# Replacements in a minibinder against a Prosthecochloris response regulator

The target is a response regulator from Prosthecochloris, or possibly one domain of it.

Target sequence: MKILVIDDDDAVLNYIREILRHDGFNVLTTDNGSTAFEKLARNCDVTAVITDIIMPEEEGIEIIKKIKSEHPHIKIVAISGGGKMSPQSYLQLAYAVGADATLRKPFGHKELLNTLQNL

Starting binder sequence: SKPFSPEEQDRREQKLADGLSRFLIKLGKNSPQAGSPAVQKQIAEMEKSRRTNLPAAAKIAVVVAALQLMTQAQKDAFVKEFVKLKRKYMN

Here is the predicted structure of the unmutated complex.
């Protein structure tokens, strides 16, 4: 299973990557939407995306909508915590535009892996 | 950027929720499904939400419920409007 992780927080990227690689997943990471779409175009075997929806500007919600439009087979986990807008409101919007699961920061190993198993 | 105070966050989210509700009411009224009882009910719920003293998250939940009735083209239009309103009120 090949997973792309999108988050502008390097600590979160490293944390998720470490968990997933320890469990044998192939992991790509990026800190912005433009590079994310480049990686998706170059890696047709990506089956899931984990994306923060609270990033500079509104890229997370747009990223979800665009992924579902261009790659309808990819499963999407939306993650959020902190920032200027409440996580509840963002996660509700993420589901409405095509997220398959949500995960609120902070989260542990088990929560992340269980979320991926239930996709 | 730094988190807003709880009061400032609520104030800004209230403006965002109101703008999204107004946009979806307009979309619903101009939709081929405007005569549908389900669409009319969601328009009424959003109108009520706008004039009721509710937390912003509750108003956004009403917006999200209305989105379930939308076509993909309408959801695309909503995402563009959300981006615009978020820049206006949440920055």
């Amino acid at each position: 299973m090949k997973i792309l992780v999108i988050d502008d927080d390097d600590a979160v990227l490293n944390y998720i990557r470490e968990i997933l690689r320890h469990d044998g997943f192939n992991v790509l990471t990026t800190d912005n939407g433009s590079t994310a779409f480049e990686k998706l175009a170059r890696n047709c075997d990506v089956t899931a995306v984990i994306t923060d929806i609270i990033m500079p500007e509104e890229e997370g919600i747009e990223i979800i909508k665009k992924i579902k439009s261009e790659h309808p087979h990819i499963k999407i986990v939306a993650i959020s915590g902190g920032g200027k807008m409440s996580p509840q409101s963002y996660l509700q919007l993420a589901y409405a535009v095509g997220a398959d699961a949500t995960l609120r920061k902070p989260f542990g190993h088990k929560e992340l892996l269980n979320t991926l198993q239930n996709l | 950027s730094k988190p807003f105070s709880p009061e400032e966050q609520d104030r800004r989210e209230q403006k965002l929720a109101d703008g999204l509700s107004r946009f979806l009411i307009k979309l619903g009224k101009n939709s081929p499904q405007a005569g549908s009882p389900a669409v009319q009910k969601q328009i009424a719920e959003m109108e009520k939400s706008r004039r009721t003293n509710l937390p912003a998250a509750a108003k956004i939940a009403v917006v999200v419920a209305a989105l379930q009735l939308m076509t993909q083209a309408q959801k695309d239009a909503f995402v563009k409007e959300f981006v615009k309103l978020k820049r206006k009120y949440m920055n």

Every structure and binding outcome described here is predicted by computation rather than measured.

## K2E and E13S

Does the K2E, E13S variant gain or lose predicted affinity against the starting design, the first reference?

It loses affinity and is dropped. In the reference, binder K2 only grazes target K84, while binder E13 rests against target M85 and S86 and hydrogen-bonds to the latter's backbone. The variant cannot be placed reliably on the target. Serine may be too short to reach that loop, but either replacement could be responsible.

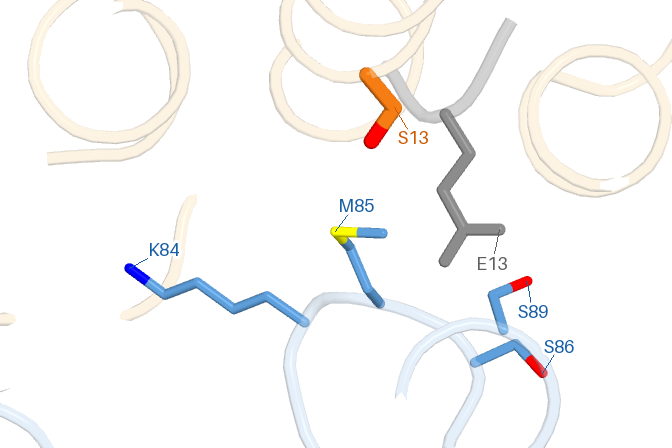
E13S beside target K84, M85, S86 and S89, with the old side chain gray, the new one orange and target residues blue. Dashes in these pictures mark polar contacts in a single prediction; a bond that most other predictions lack is treated as absent in the text.

## V79Y

Does V79Y impair predicted binding?

Yes, severely, so the reference stands. V79, in binder helix 4, nestles against target I61, E62 and K65. With tyrosine, no dependable arrangement of the complex emerges, suggesting that the ring is too bulky for this spot.

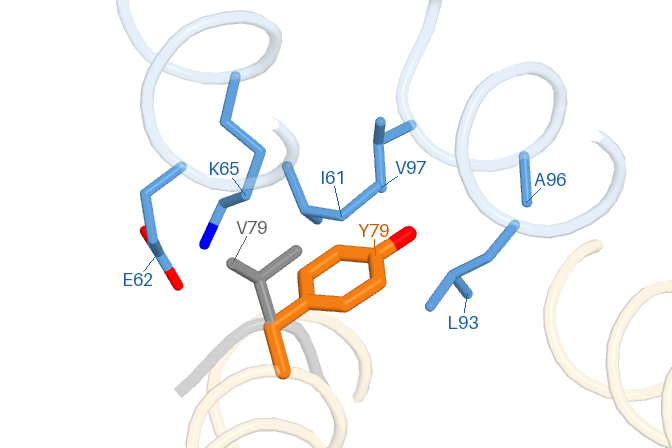
V79Y among target I61, E62, K65 and L93.

## A61R

What does A61R do to modelled binding?

It leaves binding about the same and is not kept. In binder helix 3, alanine scarcely reaches target Q92, whereas the longer arginine lies against it. Meanwhile, binder E13 loses contact with target M85, which may offset any benefit.

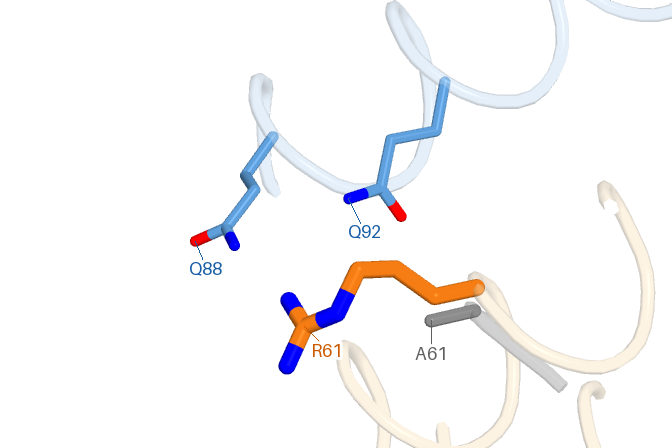
A61R near target Q88 and Q92.

## A57K

Is it true or false that A57K makes a weaker binder in the predictions?

False: predicted binding is far stronger, and this variant becomes the reference. A57, in binder helix 3, only brushes target S89 and Q92, while lysine extends to target Q88. Elsewhere, binder E13 gains a hydrogen bond to target S89 and binder K75 meets target K65, although binder V64 leaves target L93. The gain may reflect both longer reach and a resettled interface.

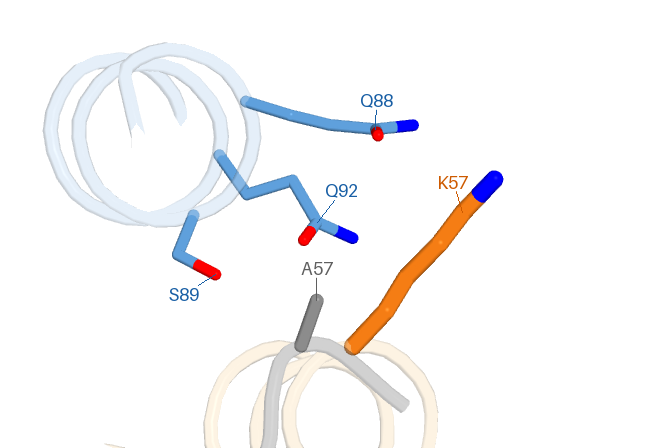
A57K beside target Q88, S89 and Q92.

## Q72D

Does the Q72D variant gain or lose computed affinity?

It gains affinity and becomes the reference, retaining A57K. Q72, in binder helix 4, hydrogen-bonds to target K65. Aspartate forms a salt bridge with that lysine and a hydrogen bond to target S69. These contacts may contribute, though they do not establish that the charge causes the gain.

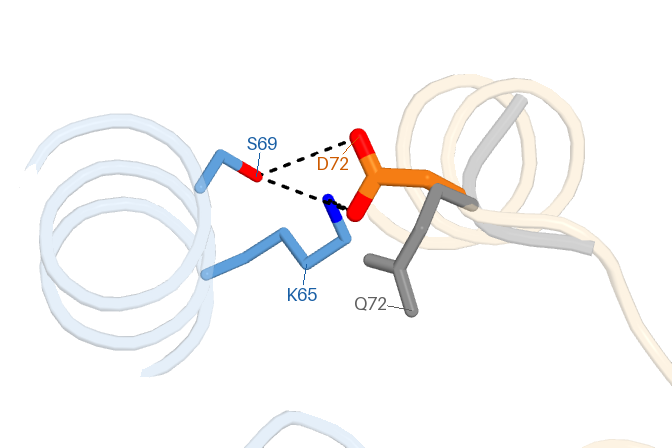
Q72D with target K65 and S69.

## E13R

Is E13R expected to impair binding?

Yes, greatly, and it is discarded. E13, in binder helix 1, hydrogen-bonds to target S86 and S89, including the S86 backbone. Arginine keeps only the contact with target M85. Binder F4, I60 and V64 also part from target K84, L93 and A96, respectively, though V64 regains L93. The serines probably favor a hydrogen-bond acceptor, a role arginine's side chain cannot fill.

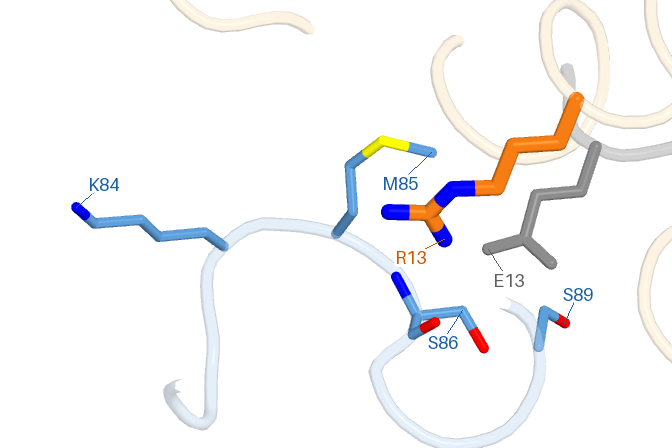
E13R beside target K84, M85, S86 and S89.

## L16Q and V64A

What do L16Q and V64A do to predicted binding?

They impair it, so neither is kept. In binder helix 1, leucine sits against target M85, which glutamine hardly touches. In helix 3, valine contacts target Q92 and A96, but alanine reaches only Q92. Other contacts shift around target E59, K65 and K84. Reduced hydrophobic contact is a plausible cause, but the two effects cannot be separated.

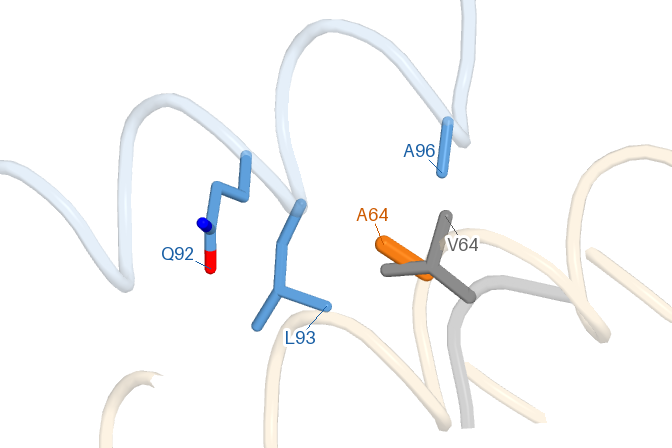
V64A near target Q92, L93 and A96.

## I60N and F82T

True or false: do I60N and F82T weaken modelled binding?

True, it becomes far weaker, and the reference stays. I60, in binder helix 3, contacts target Q92 and L93, while F82, in helix 4, spans target E59, I61, M85, Y90 and L93. The variant has no reliable bound position. Small polar side chains probably cover this largely hydrophobic patch poorly, though neither replacement is tested alone.

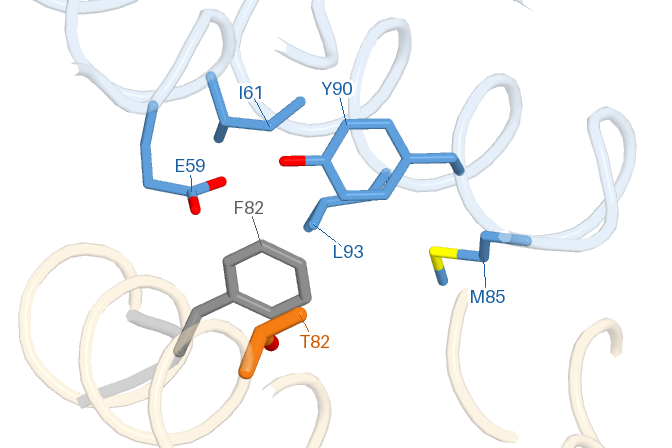
F82T among target E59, I61, M85, Y90 and L93.

## E13K

Does the E13K variant gain or lose predicted affinity?

It loses a great deal and is set aside. The binder's new lysine touches target M85 and hydrogen-bonds to the backbone of target K84, but lacks glutamate's bonds to target S86 and S89. Binder F4 and V64 also lose target K84 and A96, respectively. As with arginine, the missing serine bonds are a likely cause.

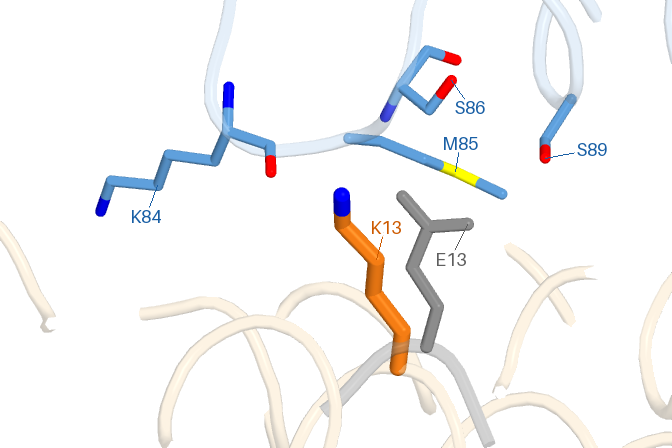
E13K beside target K84, M85, S86 and S89.

## D72N and A73E

Do D72N and A73E impair computed binding?

No, binding is essentially intact, and the reference is unchanged. Binder D72 has a salt bridge to target K65 and a hydrogen bond to target S69, whereas asparagine merely skims K65. Binder position 73 makes no lasting target contact with either side chain. The contacts do not explain why the loss costs so little.

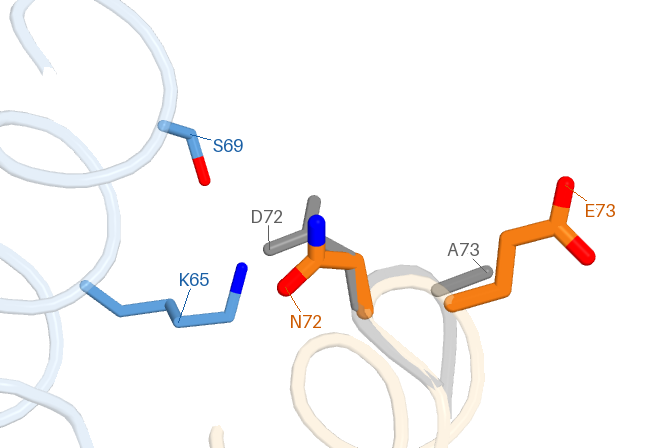
D72N and A73E with target K65 and S69.

## L20I and A56G

What do L20I and A56G do to predicted binding?

They enhance it, and both join A57K and Q72D in the new reference. Neither binder position, in helices 1 and 3 respectively, steadily contacts the target before or after. Binder V64 regains target L93, while binder F78 and V79 lose target L93 and I61, respectively. The helices may settle differently, but the contacts leave the gain unexplained, and neither replacement can take sole credit.

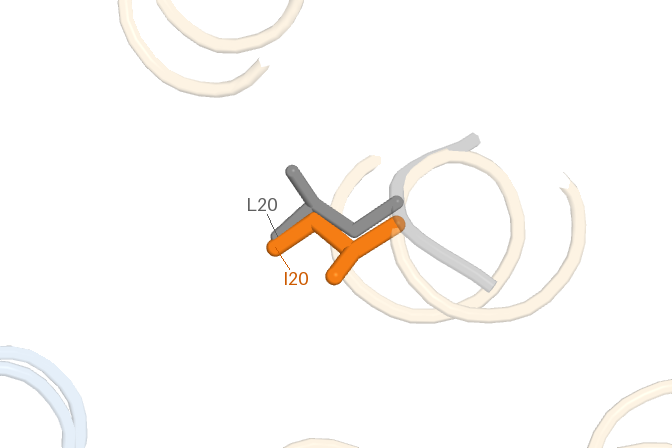
L20I, with no target residue close enough to draw.

## I60T and D76Q

Is it true or false that I60T and D76Q weaken predicted binding?

True, it weakens, and both are dropped. Threonine at binder position 60 still meets target S89 and L93, but offers less nonpolar surface. In binder helix 4, D76 forms a salt bridge with target K65, whereas glutamine only grazes target K65 and S69. Either change could account for the decline.

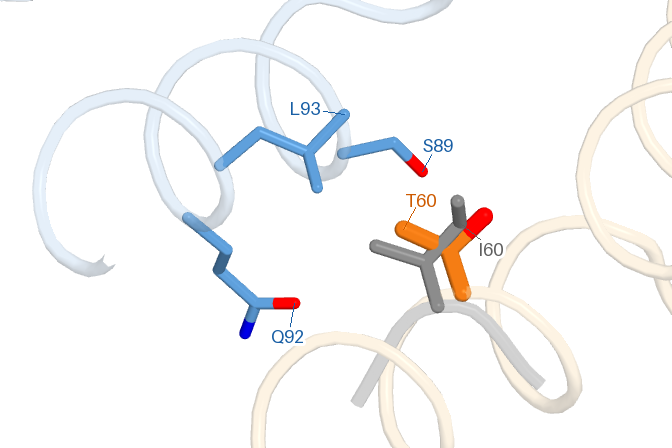
I60T near target S89, Q92 and L93.

## N91E

Does the N91E variant gain or lose modelled affinity?

Neither: affinity is about the same, and the reference holds. The binder's terminal asparagine only brushes target K84, and glutamate finds no steady partner. The chain end may be too mobile to sustain a salt bridge.

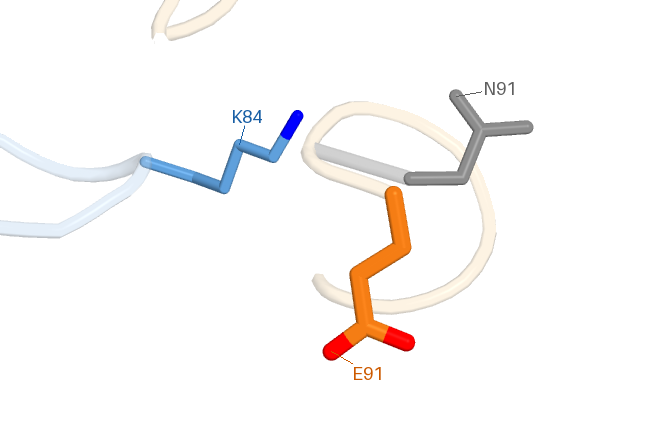
N91E with target K84.

## V63I

Does V63I impair predicted binding?

No, binding stays much as it was, and the replacement is not adopted. In binder helix 3, both valine and isoleucine make only glancing contact with target L93, so the extra carbon appears to add little. Binder K57 loses target Q88 without evident cost.

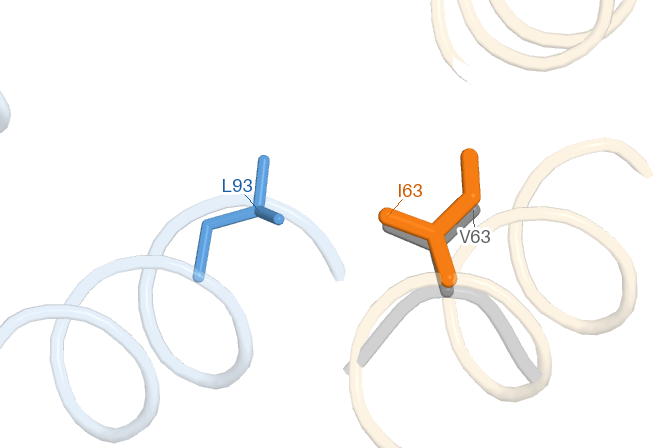
V63I near target L93.

## K86D

What does K86D do to computed binding?

It impairs binding severely and is rejected. K86, in binder helix 4, forms a salt bridge with target E59, lies along target M85 and Y90, and hydrogen-bonds to that tyrosine. Aspartate retains a hydrogen bond to Y90 but brings negative charge close to E59, so repulsion and lost packing probably both matter. Binder K57, I60 and F82 also lose contacts, which new ones from binder Q9 and N91 apparently cannot offset.

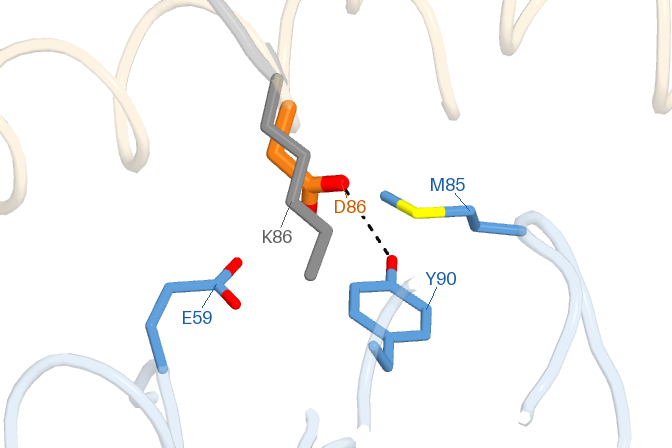
K86D among target E59, M85 and Y90.

## D72H

True or false: does D72H weaken predicted binding?

False, it barely shifts, and D72 stays. The binder's aspartate forms a salt bridge with target K65, which histidine scarcely touches. Together with the asparagine variant, this suggests that the bridge is dispensable and does not by itself explain the Q72D gain.

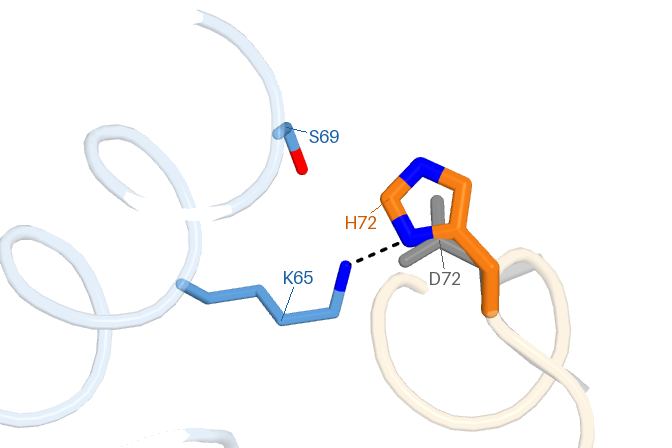
D72H with target K65 and S69.

## The design with L20I, A56G, A57K and Q72D

The best design carries these four replacements. Its interface is modelled with confidence, and it is predicted to bind far better than the starting design.

Final binder sequence: SKPFSPEEQDRREQKLADGISRFLIKLGKNSPQAGSPAVQKQIAEMEKSRRTNLPGKAKIAVVVAALQLMTDAQKDAFVKEFVKLKRKYMN

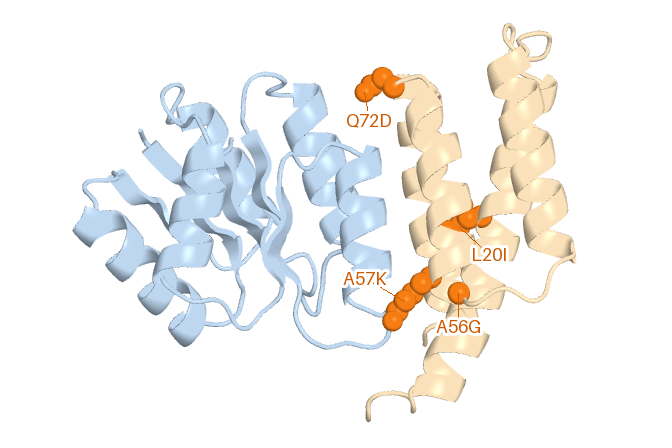
The final complex, with the target pale blue, the binder pale orange and side chains that differ from the start as orange spheres.

## What the predictions favor

The predictions favor hydrophobic cover for the target surface around I61, M85, Y90 and L93, supplied by the binder's aromatic F82 and aliphatic L16, I60 and V64. Smaller or more polar residues fare poorly there, although that evidence comes from paired replacements.

Around this patch, they favor glutamate at binder position 13 to accept hydrogen bonds from target S86 and S89, and lysine at binder position 86 to meet target E59 and Y90. Lysine does far better than alanine at binder position 57, and binder I20 and G56 help as a pair, apparently indirectly. Near target K65, binder D76 may matter, while binder position 72 does better with aspartate than glutamine but tolerates losing its charge.

The clearest things to avoid in the binder are a positive side chain at 13, aspartate at 86, a bulky tyrosine in place of the compact V79, and small polar residues at 60 and 82 together.